Binder variants against the RimM PRC barrel domain

The target is the PRC barrel domain of ribosome maturation factor RimM from Blochmanniella floridana.

Target sequence: KDEYYWKDIIGCKIMTINGKCLGRVISIIDTKAHDILVVRSEEYGFTKYVDCLIPFILKKIIKDVDLIKNIVVVDWEIYK

Its binding site spans strands and loops, combining hydrophobic residues such as I29, I36, L53, P55, W76 and Y79 with the charged R40, D51, K60 and D75. The binder is a helical miniprotein of 92 residues.

Starting binder sequence: PSELEIRYEKLFLSAQMKRIVLEKLLKRLDPGSPIAIKYRKFLKTAKKIEKRAKNKEYAAKQLDALLRRLQYYVNQIRADNPNALDELSKDN

Predicted complex (target, then binder):
């Protein structure tokens, strides 16, 4: 949060530590607890209502932020 | 921490985030709408469950059930208001 502006994070691709792409950050919701990344899937033919919320918690959840490649690596899973 | 404890914490964070999002979405609806009334009653229950889940008083399966219900309600509001989440991201 102190190191990153929202405009720098919006549009980044979200990759898991296992190499799975979860989609791109389309918006960020500010809360009292944590900023929340809203991530939309890039897969064609799937629902366009990808509602993956990822807490922007540096080190614990957000493992790497590469603004040159526009990639954010997360330790997060989507549960169904 | 064990694998189970890590999974539980992530489920808790996910449920908490969806509960916060649902609360914000409900504030933007007409207070008298049937959806707002119905979901506000659920939100009260969800906050109680979240408080007990923070103290690890539930199994991961119970927390997953809460998460699925929260997601369902958020999706229902988004279906009626496609820009709803985008409007939350625009700070006051």

Every structure and binding effect here is computed rather than measured. Each variant is made from, and compared with, the best design so far, called the reference. All mutations are in the binder.

1. Consider R7→K with L13→G. Does the pair raise, lower or preserve binding? Prediction: It lowers binding sharply. In helix 1 of the reference, L13 rests against target W76, while R7 only grazes target E77 and Y79. The variant cannot be placed reliably on the target. Glycine removes a hydrophobic side chain and tends to destabilize helices, making it the likelier cause, though neither mutation is tested alone.

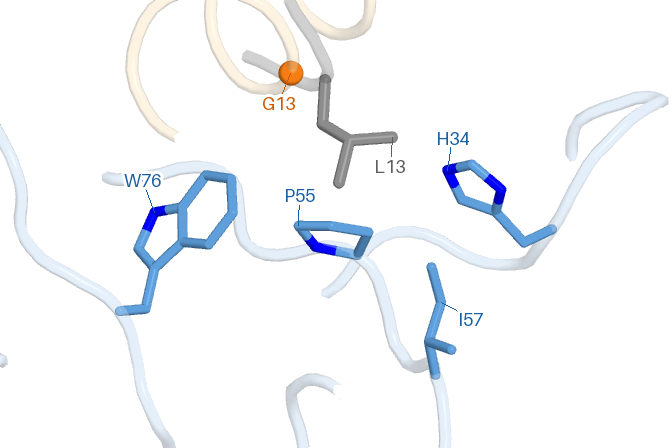
L13→G near target H34, P55, I57 and W76, with the old side chain in gray, the new residue in orange and the target's residues in blue. Each close-up shows one of several predicted models, with close polar atoms joined by dashes; the text follows the consensus of the predictions, so the two can differ.

2. Could V74→E with D91→T give the binder a tighter hold? Prediction: No, the hold stays similar. In helix 3, V74 has no consistent partner, and E74 merely brushes target L53. In helix 4, threonine gives up the contact D91 makes with target W6. Binder M17 also loses its packing on target W76, so both contacts appear dispensable here.

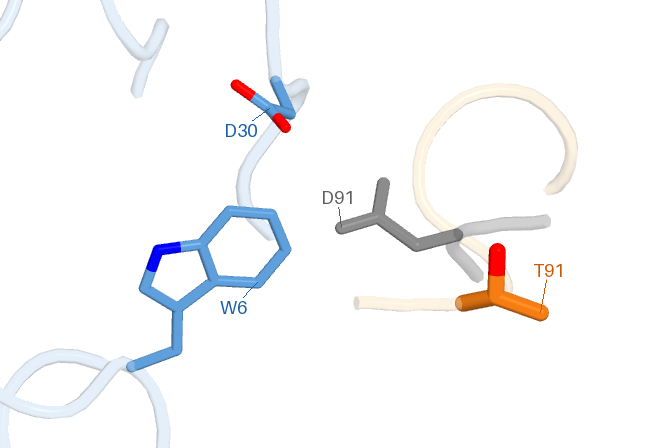
D91→T beside target W6 and D30.

3. Does the E9→Q variant bind less or more avidly than the reference? Prediction: About equally avidly. E9, in helix 1, forms a salt bridge with target K60, which neutral glutamine cannot keep. Binder R78 also stops packing against target D51. The bridge seems to contribute little, as is common for charge pairs exposed to water.

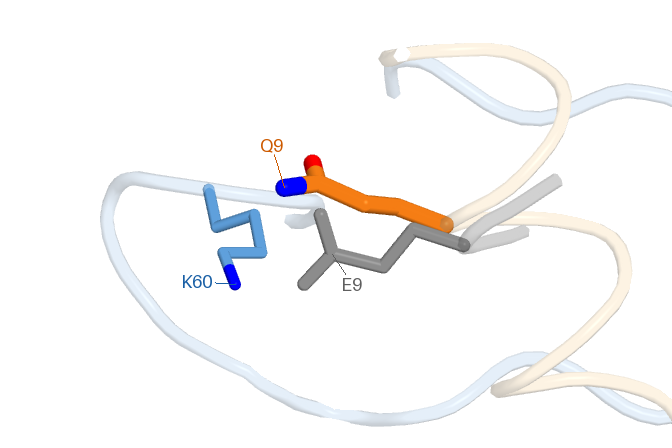
E9→Q beside target K60.

4. Consider M17→K. Does it raise, lower or preserve binding? Prediction: It lowers binding greatly. M17 reaches from helix 1 into a hydrophobic patch formed by target I36, L53, I54, P55 and W76. With lysine, no dependable bound arrangement emerges. The two side chains are similar in length, so the likely problem is burying a charge among nonpolar groups.

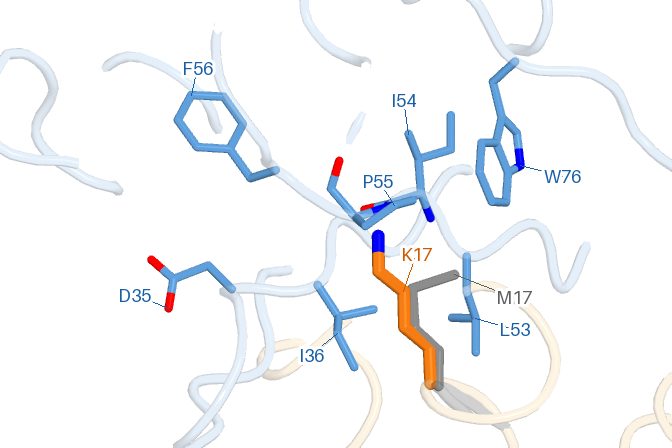
M17→K, overlaid on the reference pose, with target I36, L53, I54, P55 and W76.

5. Could L11→F, N75→S and D91→R together tighten the hold? Prediction: No, it stays much the same. In helix 1, phenylalanine lies against target Y79 as leucine does, a plausible exchange of hydrophobic groups. Position 75, in helix 3, has no lasting target contact either way. R91 only skims target W6, where D91 packs, and binder S89 gains a hydrogen bond to target S27 without evident net benefit.

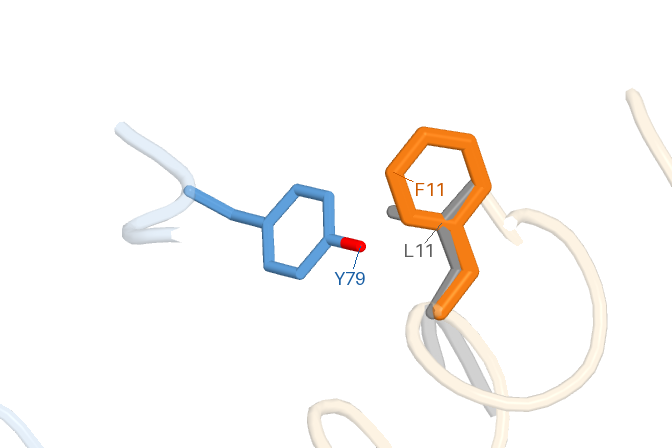
L11→F beside target Y79.

6. Would the R78→G variant bind less or more avidly? Prediction: About as avidly as the reference. R78, in helix 3, packs and forms a salt bridge with target D51, but also sits near the positive target R40. Glycine has just a glancing contact with target Y49. Losing an attraction and a repulsion together may leave the balance unchanged.

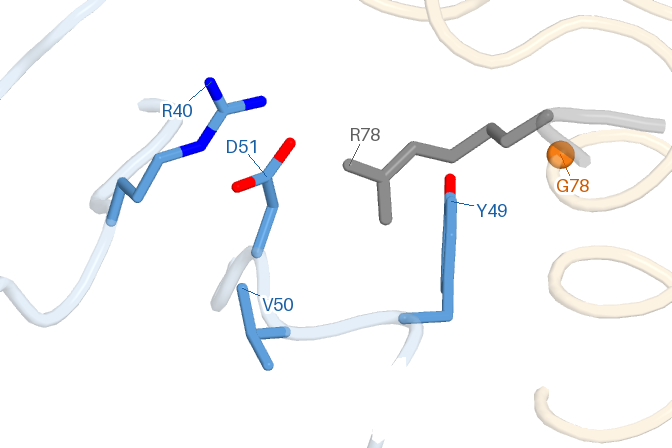
R78→G near target R40, Y49, V50 and D51.

7. Consider D91→E. Is binding raised, lowered or preserved? Prediction: It is preserved. The longer acidic side chain no longer rests on target W6. Together with the threonine and arginine variants, this suggests that little depends on position 91.

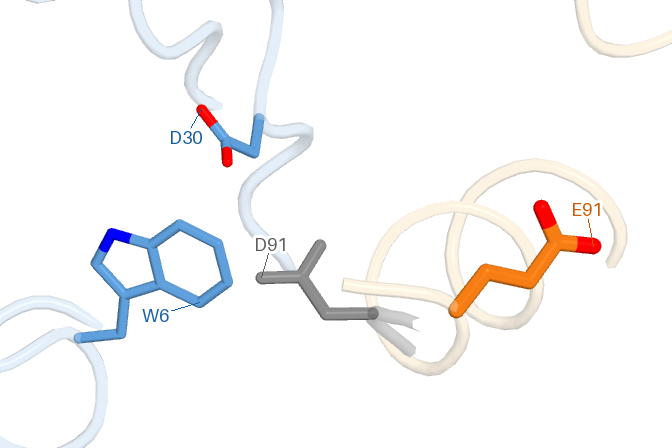
D91→E beside target W6 and D30.

8. Could R68→Y with Q71→K give a firmer grip? Prediction: No, the grip is similar. Both positions lie in helix 3. Tyrosine loses the faint contact of R68 with target K80, and neither residue at 71 engages the target steadily. Binder L11 also comes away from target Y79, apparently at little cost.

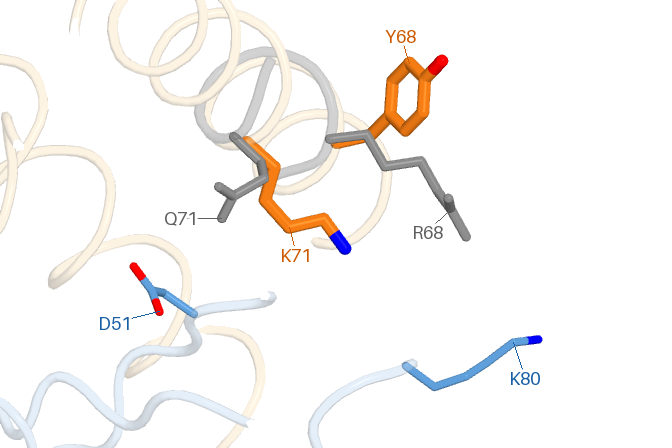
R68→Y and Q71→K near target D51 and K80.

9. With L11→T, L13→R and V21→R, does the binder attach less or more avidly? Prediction: Far less avidly. In the reference, these helix 1 residues lie against target Y79, W76 and L53, respectively. The variant's position on the target is uncertain. Making a hydrophobic face polar and charged probably spoils the match, but the blame cannot be assigned to one mutation.

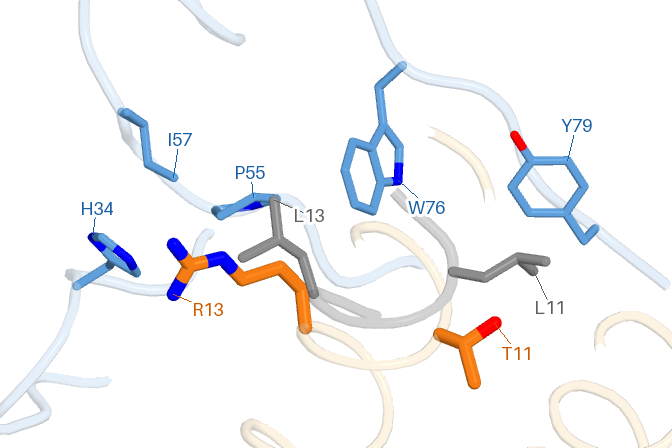
L11→T and L13→R, overlaid on the reference pose, with target H34, P55, I57, W76 and Y79.

10. Consider M17→W. Does it raise, lower or preserve binding? Prediction: It lowers binding steeply. Methionine nestles in the patch around target I36 and P55, whereas tryptophan yields no trustworthy complex. Its rigid rings are probably too bulky. Read alongside M17→K, this suggests that the patch needs both nonpolar character and a suitable shape.

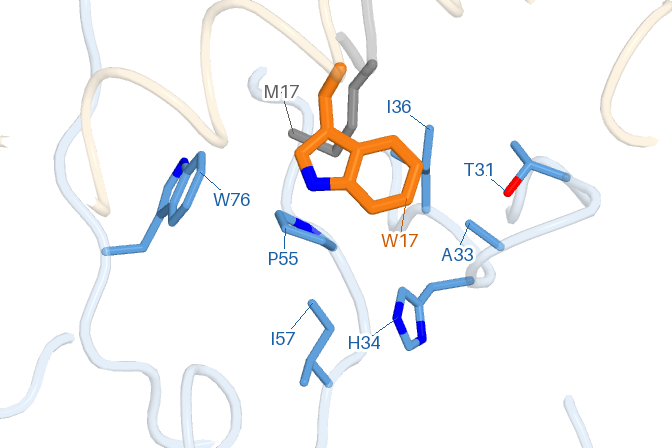
M17→W among target T31, H34, I36, P55 and W76.

11. Could E9→Q with Q71→R tighten the hold? Prediction: No, it remains similar. The salt bridge from position 9 to target K60 fades to a light touch. R71 just reaches target K80, where Q71 has no steady partner, and binder M17 adds packing on target H34. Again, the charge at position 9 looks optional.

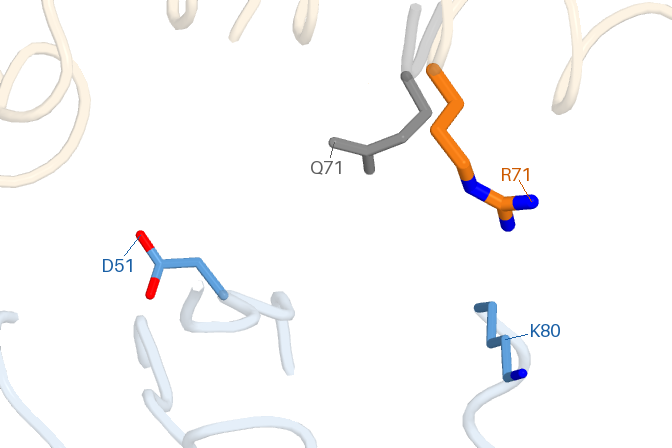
Q71→R near target D51 and K80.

12. Does a variant carrying R7→F, K10→S and V74→R bind less or more avidly? Prediction: Much less avidly. K10, in helix 1, lies along target D75, W76 and Y79 and pairs its charge with D75. R7 hardly meets the target, and V74 has no stable contact. The variant has no convincing bound structure. Short, neutral serine could replace neither role of K10, a plausible cause, although the other mutations may contribute.

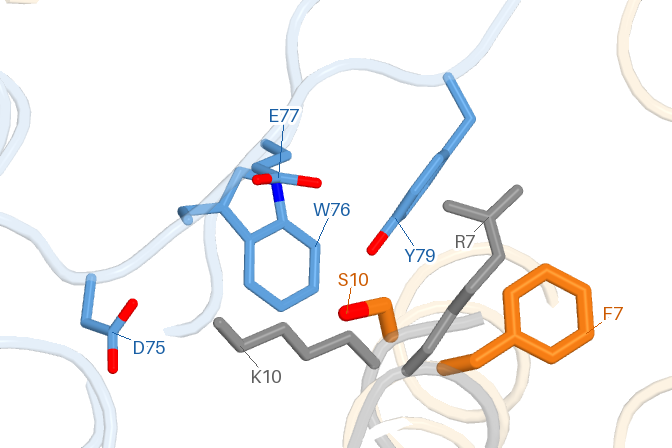
K10→S and R7→F, overlaid on the reference pose, with target D75, W76, E77 and Y79.

13. Consider D86→E. Does it raise, lower or preserve binding? Prediction: It raises binding, and this variant replaces the starting design as the reference. D86, in helix 4, has no steady partner, but E86 packs against target I26 and forms a salt bridge with target R40. Binder N92 gains hydrogen bonds to the backbone of target I28 and D30 and packs on D30, while binder M17 loses its packing on target W76. The extra methylene probably supplies the reach that aspartate lacks.

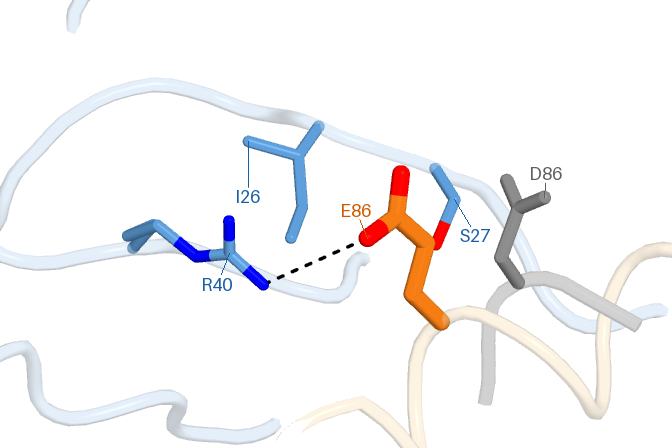
D86→E near target I26, S27 and R40.

14. Could L67→M give the binder a tighter hold? Prediction: Yes, a tighter hold, and M67 joins E86 in the reference. Both leucine and methionine at this helix 3 position rest on target Y79, so the contacts do not explain the gain. Flexible methionine may simply fit the ring better.

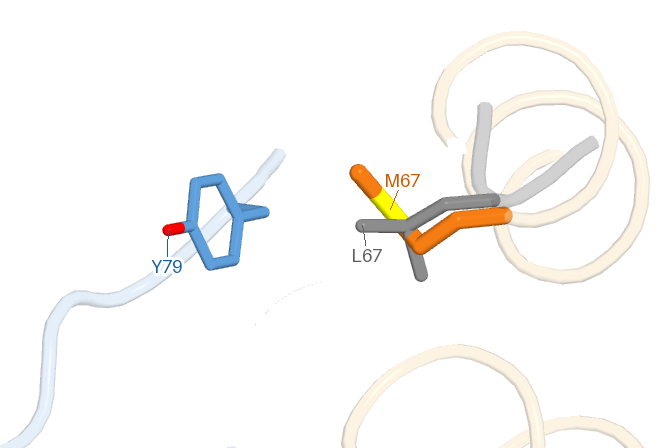
L67→M beside target Y79.

15. Does the E86→K variant bind less or more avidly? Prediction: About equally avidly, so E86 stays. Lysine keeps the packing on target I26 but loses the bridge to target R40, and binder N92 loses its contacts with target I28 and D30. Meanwhile, binder R78 and P82 gain packing on target D51 and Y49, respectively. Length may matter more than charge at position 86, or the new contacts may offset the losses.

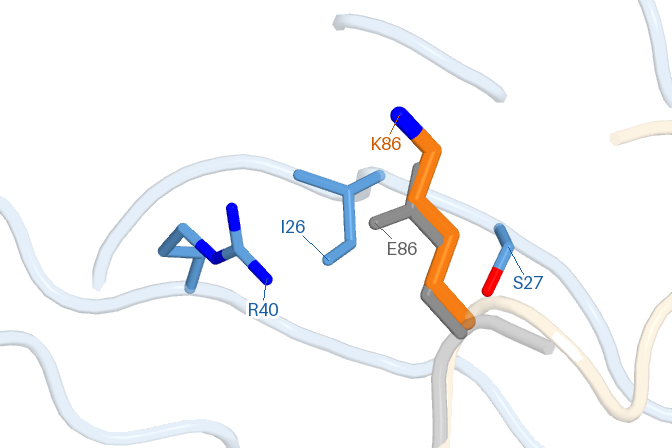
E86→K near target I26, S27 and R40.

16. Consider E9→D with S14→V. Is binding raised, lowered or preserved? Prediction: It is raised, and both helix 1 mutations enter the reference. D9 keeps the bridge to target K60, and V14, like serine, sits against target W76. Nearby, binder K10 gains a hydrogen bond to the backbone of target D75, while binder L13 and K18 gain packing on target P55 and L53. Binder L11 and V21 lose their packing on target Y79 and L53, and binder E86 loses its bridge to target R40. The helix may be settling differently, but neither mutation can be credited alone.

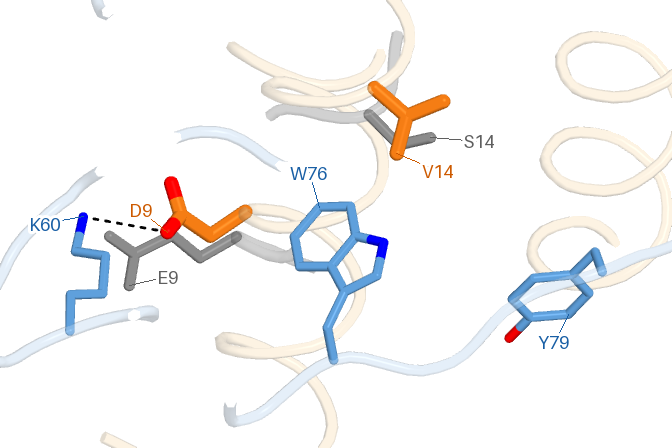
E9→D and S14→V near target K60, W76 and Y79.

17. Could V14→S, K61→S and S89→G together strengthen the grip? Prediction: Yes, the grip is stronger, and all three are carried forward. The restored S14 still meets target W76, so valine seems unnecessary there. Binder position 61, in helix 3, has no steady target contact before or after. In helix 4, S89 brushes target S27 and I28, and G89 also brushes W6 and I29. The backbone of binder E86 gains a hydrogen bond to target S27. Glycine may allow a closer approach, though its effect is not isolated.

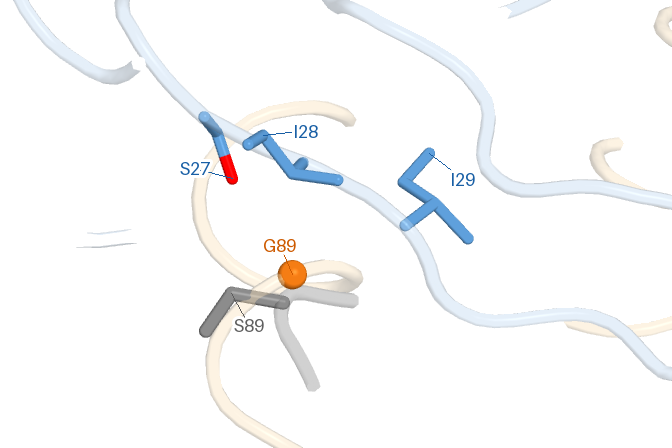
S89→G near target S27, I28 and I29.

18. With K10→R and V74→E, does the binder attach less or more avidly? Prediction: Far less avidly, so the reference stands. R10 keeps the salt bridge and backbone hydrogen bond to target D75, but packs on target I61 and W76 instead of D75 and W76. V74 by now rests against target D51 and L53, whereas E74 scarcely reaches L53. Binder D9, L13 and M17 lose contacts with target K60, I61 and W76, respectively, while binder R78, N83 and L85 gain contacts with target D51, R40 and L53. Bulkier arginine may displace helix 1. Glutamate, tolerated in variant 2 when position 74 was disengaged, may also now be repelled by target D51. The two effects cannot be separated.

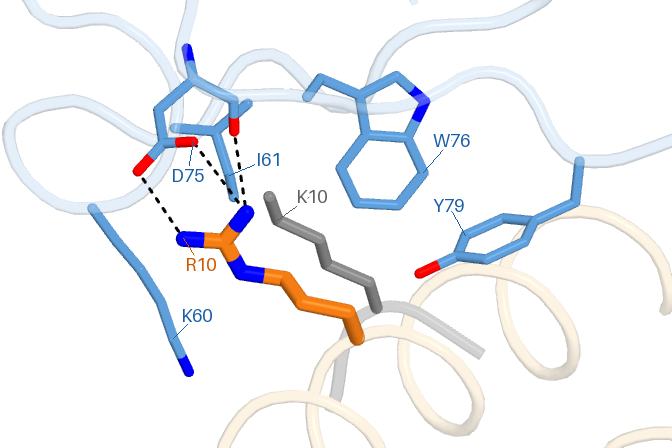
K10→R among target K60, I61, D75, W76 and Y79.

The best design overall is variant 17, which is predicted to bind far better than the start. It carries E9→D, K61→S, L67→M, D86→E and S89→G.

Final binder sequence: PSELEIRYDKLFLSAQMKRIVLEKLLKRLDPGSPIAIKYRKFLKTAKKIEKRAKNKEYAASQLDALMRRLQYYVNQIRADNPNALEELGKDN

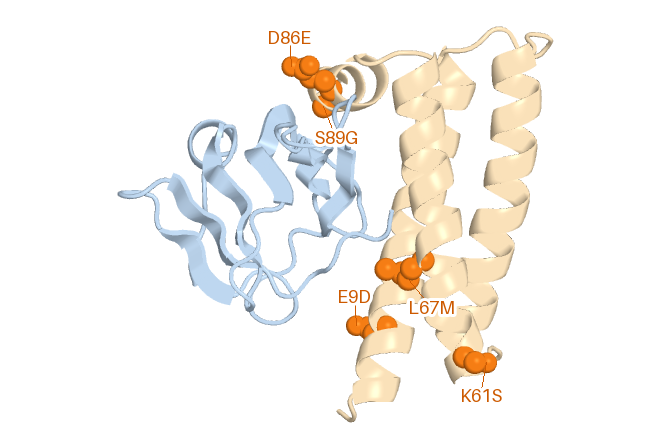
The whole final complex, with the target in pale blue, the binder in pale orange and the side chains that differ from the start as orange spheres.

The predictions favor a binder anchored by helix 1. Position 17 suits a flexible, nonpolar methionine against target I36, L53, I54 and P55. On the evidence of combined mutations, position 13 suits a hydrophobic leucine beside target W76, and position 10 a lysine paired with target D75. Helix 3 adds support with methionine at 67 against target Y79 and, less certainly, a nonpolar valine at 74 beside target L53. In helix 4, the predictions favor a side chain at 86 long enough to reach target I26 or S27, and possibly glycine at 89.

Positions 9, 78 and 91 tolerate the substitutions tried, so a modelled contact is not always an important one. The changes to avoid, according to the predictions, are charge or great bulk at 17, combinations that strip the hydrophobic face of helix 1, and replacing K10 while putting a charge at 74.